# Substitutions in a nanobody against ribosomal protein uS5

The target is small ribosomal subunit protein uS5 from Fusobacterium nucleatum subsp. nucleatum.

Target sequence: MLNREDNQYQEKLLKISRVSKTTKGGRTISFSVLAAVGDGEGKIGLGLGKANGVPDAIRKAIAAAKKNIVKISLKNNTIPHEIAGKWGATTLWMAPAYEGTGVIAGSASREILELVGVHDILTKIKGSRNKHNVARATVEALKLLRTAEQIAALRGLEVKDILS

Starting nanobody, numbered sequentially along the chain: QVQLVESGGGLVQAGGSLRLSCAASGRTSSIQFMGWFRQAPGKERDIVAAIDKPGDLIYYADSVKGRFTISRDNAKNTVYLQMNSLKPEDTAVYYCNAEYDSPSGRGYRSSWGQGTQVTVSS

Backbone model:
Amino acid sequence: MLNREDNQYQEKLLKISRVSKTTKGGRTISFSVLAAVGDGEGKIGLGLGKANGVPDAIRKAIAAAKKNIVKISLKNNTIPHEIAGKWGATTLWMAPAYEGTGVIAGSASREILELVGVHDILTKIKGSRNKHNVARATVEALKLLRTAEQIAALRGLEVKDILS
Amino acid sequence: QVQLVESGGGLVQAGGSLRLSCAASGRTSSIQFMGWFRQAPGKERDIVAAIDKPGDLIYYADSVKGRFTISRDNAKNTVYLQMNSLKPEDTAVYYCNAEYDSPSGRGYRSSWGQGTQVTVSS
């Protein structure tokens, strides 16, 4: 069977788009797929695939997402602090939330946050709501998160001195 | 070498339900992905829902999430689209699509049904 790391990743298709492109030989049809993968324990990857058929585009998107997996600093069921990520004309703001709040996010951000293992969070989009930009801005915001341990290490402090 | 026949379209009032069926025949074991697309008058054909061969990867367009459910019966080589809470904007010709392995093993081929009309009256 598969190794345990491969079995731990869930895959989600965030967007499938039919793309028409004019060429010398006329109009061609292809598909663009945005996919995300995550382990529910802080790993998340985002990938885009394009192909003439939907199955090829999906396979390419998932493969790209798996090549782009990053480890995110989470705190229990939420994030350790407020942060914003930007991609193109999109800014995605996010903040920690108490247990039971749920994932307050639009569809692309919600799917990414659930895949990475966030269960309680507040988000807000400023600017473009394009799914590719929102998805990338979400991952960029997640990459900027730091735990209290990481902050303490950077400042030469103990974790209790930061959390207080 | 995959043939598709849709059924289940018709006229329904807003808020109603319909179930579309798409029966596949031919080289059905080579099918890797099936889906539903729709084309409203004056618009391009857009994806509605799709499902892979194992049934593990399912996609819905945002406009139909929570209202439509795609499923498949591998024994009958049939894919279904359960459409609930129908709205006038769901009015379109619905096409079944299958993506299957090329006989040469190079890439995928695509088959489409003839389409079935769904009309949702307000």

All structures and binding effects here are computed rather than measured, so they may be mistaken.

1. The first round makes G107H/Y108H in CDR3 of the starting design. Gly107 has no stable contact with the target, while Tyr108 rests on target Pro55 and Asp56. In what direction, if any, would the pair move predicted binding? Downward, so the starting design remains the parent. The variant cannot be placed reliably on the target, and neither substitution can be blamed alone.

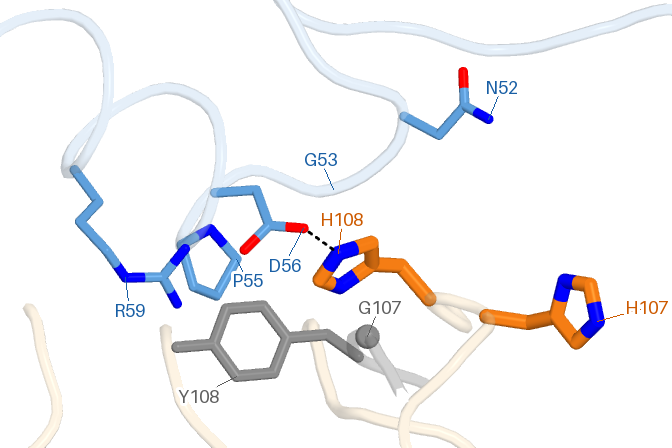
G107H/Y108H is shown with target Asn52, Gly53, Pro55, Asp56 and Arg59, with old side chains gray, new ones orange and target residues blue. Each close-up shows one of several predicted models, with close polar atoms joined by dashes; the description keeps to bonds found in a majority of the models.

2. Q32H changes Gln32, a CDR1 residue with no lasting target contact. Is this variant a gain or a loss for predicted binding, in your view? Seemingly a loss, and it is set aside. No dependable pose emerges, so the contacts cannot explain why.

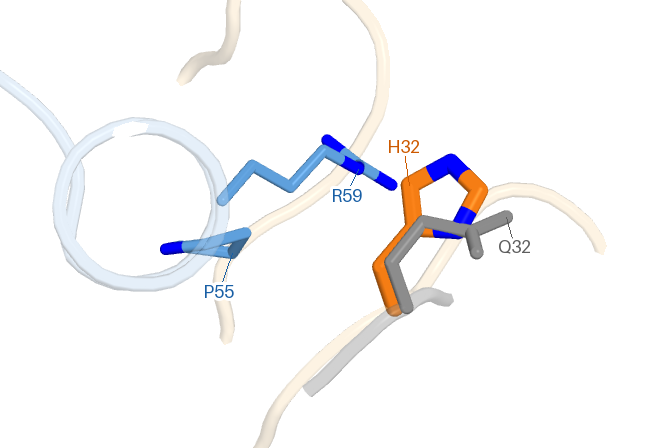
Q32H is shown with target Pro55 and Arg59.

3. M34L/D56G replaces Met34 in CDR1 and Asp56 in CDR2, neither of which consistently touches the target. Does it weaken binding? No, it is predicted to strengthen it, and the variant becomes the parent. The new residues also stay clear of the target. Elsewhere, binder Asp52 takes over from Phe33 against target Ile58, and binder Glu99 gains a hydrogen bond to the backbone of target Val54. Either substitution may act indirectly by changing how the loops settle.

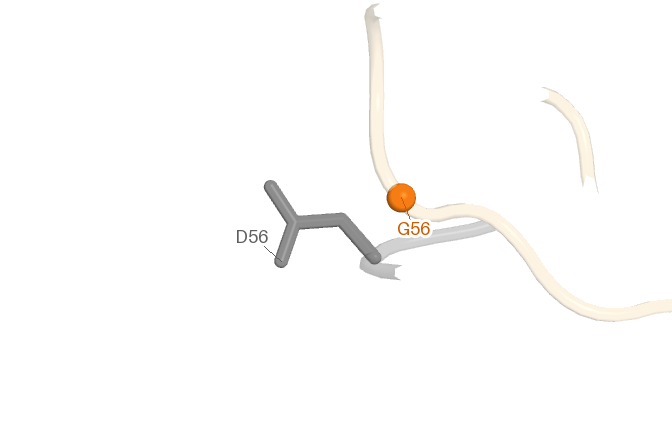
D56G is shown, with no target residue near enough to draw.

4. D52Y replaces the CDR2 aspartate that lies against target Ile58. What is the expected binding outcome? Probably much improved binding, and Tyr52 is carried forward. The tyrosine covers Pro55 as well as Ile58 on the target helix, and binder Glu99 now packs against target Val54. Removing a negative charge from this nonpolar patch plausibly helps, whether or not the extra packing matters.

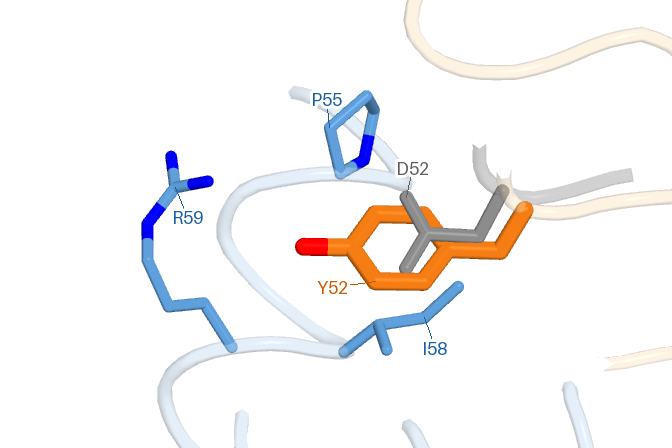
D52Y is shown with target Pro55, Ile58 and Arg59.

5. Q32H/Y52D changes Gln32, which now touches target Pro55, and Tyr52, which covers target Pro55 and Ile58. What is the net effect on binding when the parent is altered this way? A large predicted net loss. His32 keeps the contact with Pro55, but Asp52 meets only Ile58, and binder Tyr108 trades packing on target Pro55 for Arg59. The restored charge is the likely cause, given round 4, although this round alone cannot separate the two substitutions.

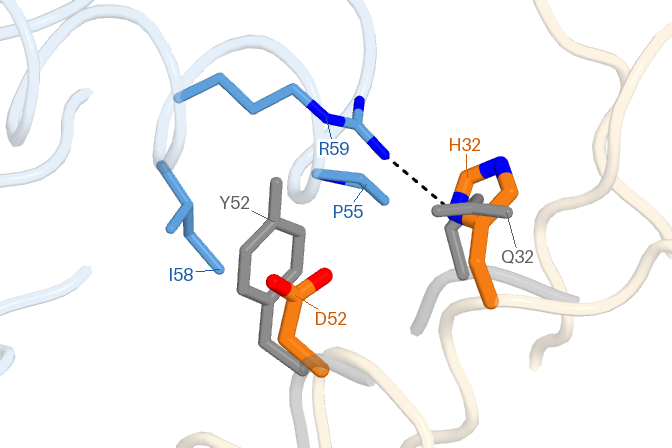
Q32H/Y52D is shown with target Pro55, Ile58 and Arg59.

6. Y52I puts an aliphatic side chain where the parent's ring meets target Pro55 and Ile58. In what direction, if any, would it move predicted binding? Sharply downward. Ile52 touches target Leu13 and Ile58 but leaves Pro55, and binder Tyr108 loses its hydrogen bond to target Arg59. Being nonpolar is apparently not enough, perhaps because branching close to the backbone fits this site poorly.

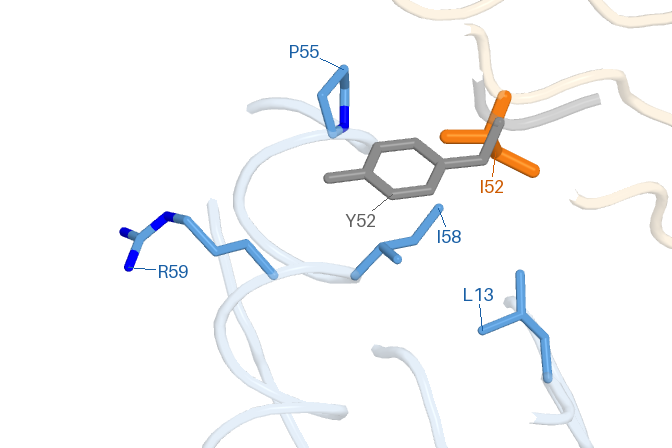
Y52I is shown with target Leu13, Pro55, Ile58 and Arg59.

7. L57K replaces the CDR2 leucine that lies across Glu11 and Leu13 on a target strand. Would you call this a gain or a loss for predicted binding? Seemingly a large loss. Lys57 only grazes Glu11 and forms no salt bridge, while binder Tyr52 slides from target Pro55 to Leu13. A nearby opposite charge probably cannot repay the loss of leucine's nonpolar packing.

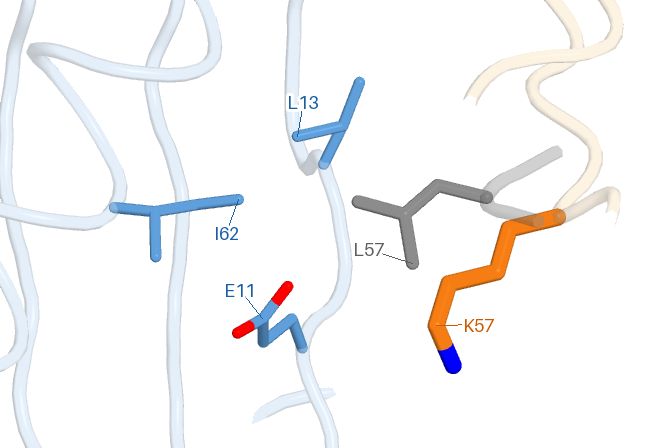
L57K is shown with target Glu11, Leu13 and Ile62.

8. F33M/L57E changes CDR1 Phe33, which sits on target Val54 and Pro55, together with Leu57, which sits on target Glu11 and Leu13. Does it weaken binding? Yes, greatly, according to the prediction. The variant finds no convincing bound position. Losing a rigid ring and bringing an acid near Glu11 could each contribute.

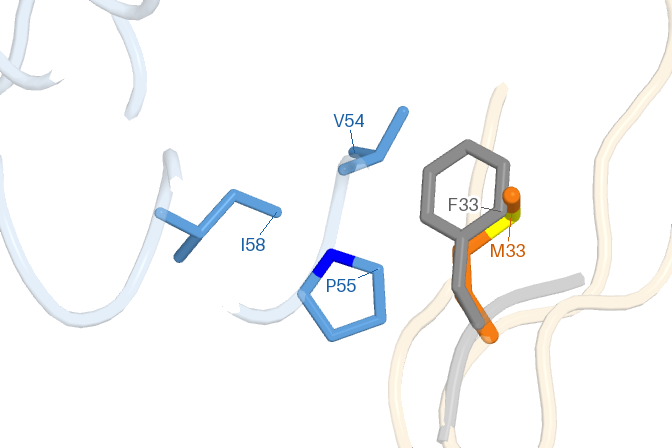
F33M is shown with target Val54, Pro55 and Ile58, with the variant laid onto the earlier design's pose.

9. Y52A trims the side chain on target Pro55 and Ile58 to a methyl group. What is the expected binding outcome? Probably about unchanged binding, and the parent keeps Tyr52. Ala52 scarcely reaches Ile58, so the ring's packing looks dispensable. This suggests that round 4 gains mainly by removing aspartate, and that isoleucine brings a shape problem that alanine avoids.

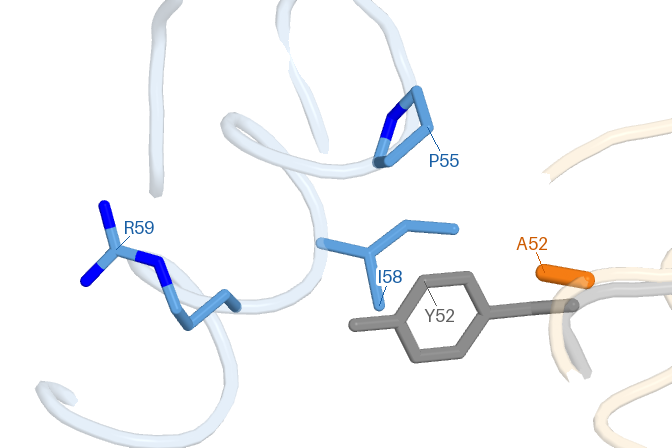
Y52A is shown with target Pro55, Ile58 and Arg59.

10. F33I/Y59V replaces two aromatic residues. Phe33 touches target Val54 and Pro55, while CDR2 Tyr59 lies along target Leu13, Leu14, Lys15 and Ile16 and hydrogen bonds to the Ile16 backbone. What is the net effect on binding? A large predicted net loss, with no trustworthy pose. Valine has neither tyrosine's reach nor its hydroxyl, which may matter, but the substitution at 33 could also be responsible.

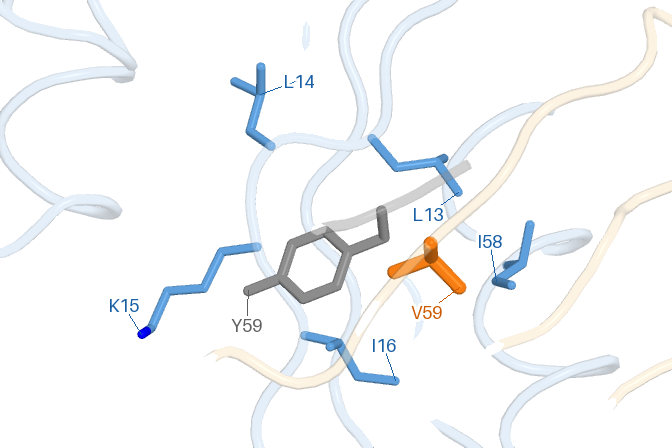
Y59V is shown with target Leu13, Leu14, Lys15, Ile16 and Ile58.

11. Y108L replaces the CDR3 tyrosine that rests on target Pro55 and Asp56 and hydrogen bonds to target Arg59. In what direction, if any, would it move predicted binding? No clear direction; it stays about level, and the parent is kept. Leu108 retains only the Pro55 contact, suggesting that neither the ring nor its hydrogen bond is essential.

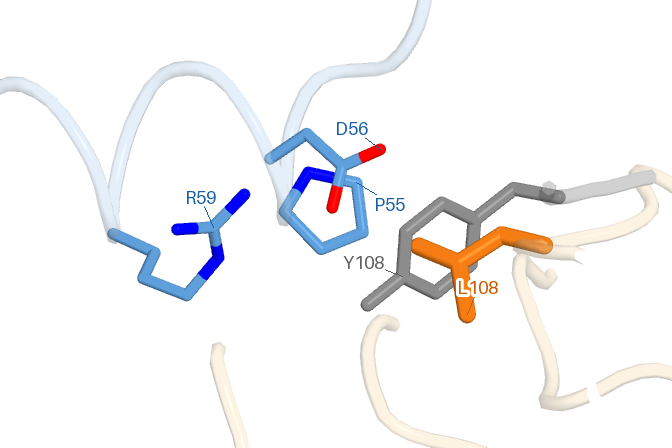
Y108L is shown with target Pro55, Asp56 and Arg59.

12. Q32H is made alone in the parent carrying Leu34, Tyr52 and Gly56, where Gln32 touches target Pro55. Is it a gain or a loss for predicted binding, in your view? Seemingly a gain, and this variant becomes the parent. His32 only brushes target Arg59, but the framework adds packing, with Phe37 on target Val54 and Glu44 on target Arg18 and Ile29. Binder Lys65 loses its salt bridge to target Glu111. The benefit may be indirect, and the contrast with round 2 suggests that it depends on the surrounding substitutions.

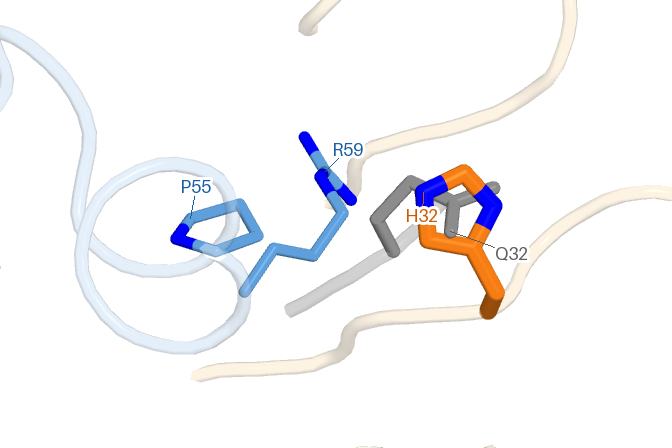
Q32H is shown with target Pro55 and Arg59.

13. H32F/F33M alters neighboring CDR1 residues: His32, lightly touching target Arg59, and Phe33, seated on target Val54 and Pro55. Does it weaken binding? Yes, the predicted drop is large. Phe32 reaches Pro55 and Met33 keeps the old ring's partners, but the nanobody shifts and loses framework packing on target Val54, Ile29 and Arg18. Together, the substitutions may unsettle the wider interface.

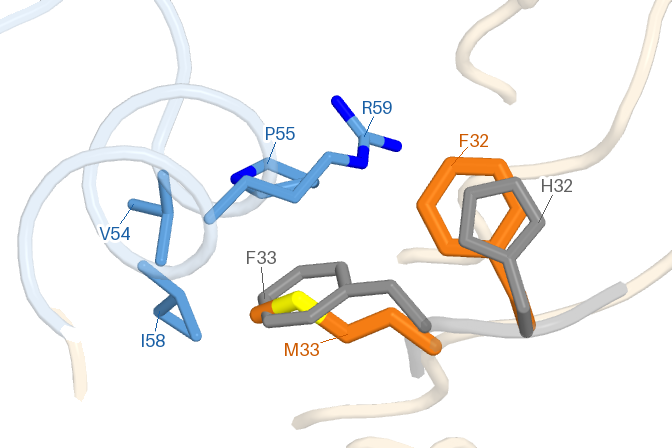
H32F/F33M is shown with target Val54, Pro55, Ile58 and Arg59.

14. Y52H/L57E changes Tyr52, now against target Ile58 and Arg59, and Leu57, against target Glu11 and Leu13. What is the expected binding outcome? Probably greatly diminished binding. The pose moves, and neither new residue holds a steady contact. Making CDR2 more polar likely suits this partly nonpolar surface badly, though each substitution's share is unknown.

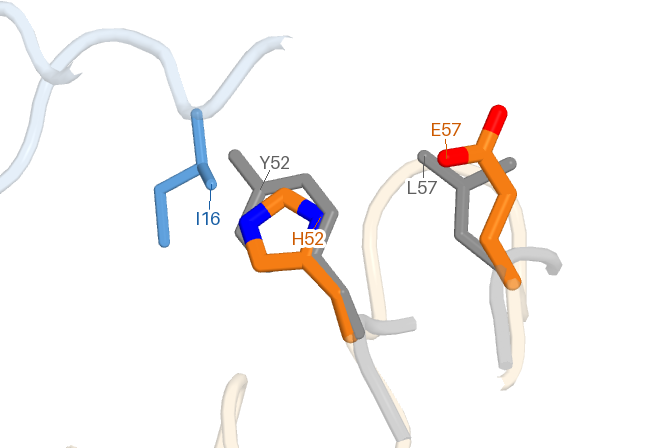
Y52H/L57E is shown with target Ile16, with the old binder laid onto the new pose.

15. G55D/L57F replaces CDR2 Gly55, which just reaches target Glu11, and Leu57, which covers target Glu11 and Leu13. What is the net effect on binding? A large predicted net loss. Asp55 makes no stable contact, Phe57 keeps both of leucine's partners, and binder Lys53 gains a salt bridge to Glu11. These contacts do not explain the loss. Reduced loop freedom without glycine or excess bulk at 57 might.

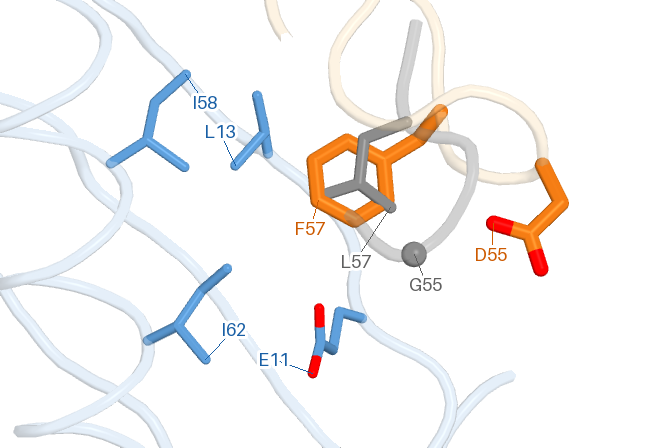
G55D/L57F is shown with target Glu11, Leu13, Ile58 and Ile62.

16. F33L exchanges the ring on target Val54 and Pro55 for a smaller nonpolar side chain. In what direction, if any, would it move predicted binding? Steeply downward. Leu33 touches the same residues, yet binder Phe37, Glu44 and Asp46 lose their packing on target Val54, Ile29 and Arg18, respectively. Phenylalanine's size and flat shape may help seat the framework against the target.

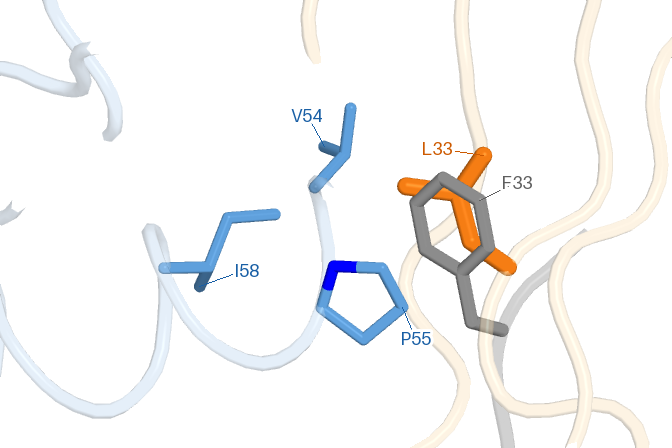
F33L is shown with target Val54, Pro55 and Ile58.

17. F33W/Y108F enlarges the ring on target Val54 and Pro55 and removes the hydroxyl from Tyr108, which now leans on target Arg59. Would you judge it a gain or a loss for predicted binding? Seemingly a large loss. Trp33 keeps both partners and adds target Ile58, while Phe108 moves to target Asp56. Tryptophan may crowd the site, but this pair alone cannot establish that.

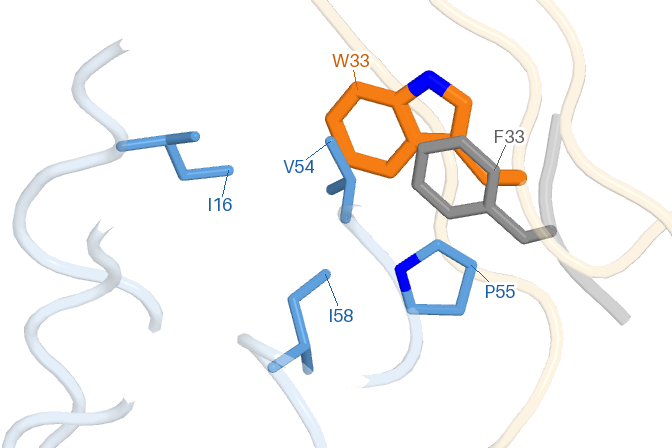
F33W is shown with target Ile16, Val54, Pro55 and Ile58.

18. Y108F by itself removes the hydroxyl from the ring that leans on target Arg59. Does it weaken binding? No, predicted binding looks about unaffected, and the parent stays. Phe108 still lies against Arg59, so the hydroxyl appears unnecessary. This points to Trp33 as the source of the loss in round 17.

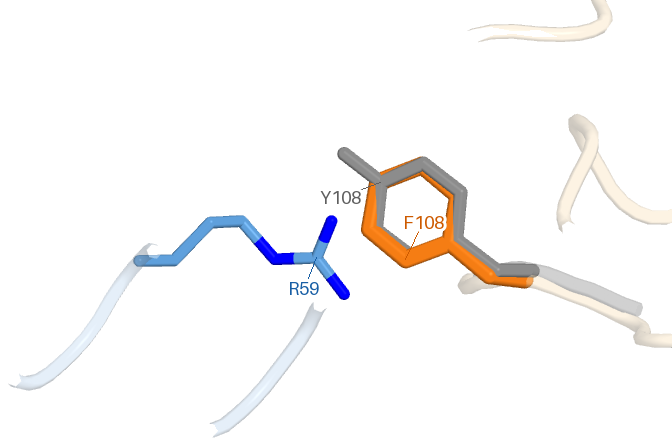
Y108F is shown with target Arg59.

The best design overall comes from round 12 and carries Q32H/M34L/D52Y/D56G. It is predicted to bind far better than the starting nanobody, with a confidently modelled interface.

Final sequence: QVQLVESGGGLVQAGGSLRLSCAASGRTSSIHFLGWFRQAPGKERDIVAAIYKPGGLIYYADSVKGRFTISRDNAKNTVYLQMNSLKPEDTAVYYCNAEYDSPSGRGYRSSWGQGTQVTVSS

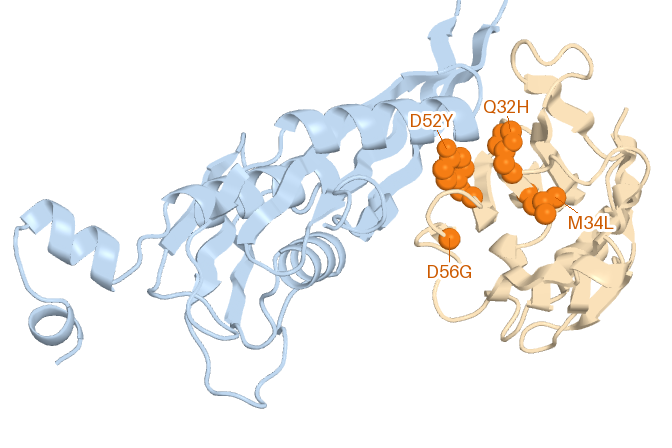
The final complex is shown with the target pale blue, the binder pale orange and the side chains that differ from the start as orange spheres.

The predictions favor a binder with closely fitted nonpolar side chains on both the target helix and the neighboring strand. The clearest requirements are phenylalanine at binder position 33, on target Val54 and Pro55, and leucine at 57, on target Glu11 and Leu13. Binder position 52, beside target Ile58, accepts tyrosine or alanine. Leu34 and Gly56 are favored as a pair, and His32 helps with that pair and Tyr52 in place. Position 108 is more forgiving, tolerating leucine or phenylalanine in place of tyrosine.

Binder Tyr59 is probably worth keeping for its packing along the strand and its hydrogen bond to the backbone of target Ile16, although it is never changed alone. Other contacts in the final model are untested by substitution. Binder Phe37 and Ile47 cover target Phe31, Val54 and Ile16. The binder's acids pair with basic target residues: Glu44 with Arg27, Asp46 with Arg18, Asp62 with Lys15 and Lys131, and Glu99 with Arg59.

The predictions argue against aspartate or isoleucine at binder position 52, a smaller or larger replacement for Phe33, and lysine at 57. Glutamate and phenylalanine at 57 are also suspect, though they appear only alongside other substitutions.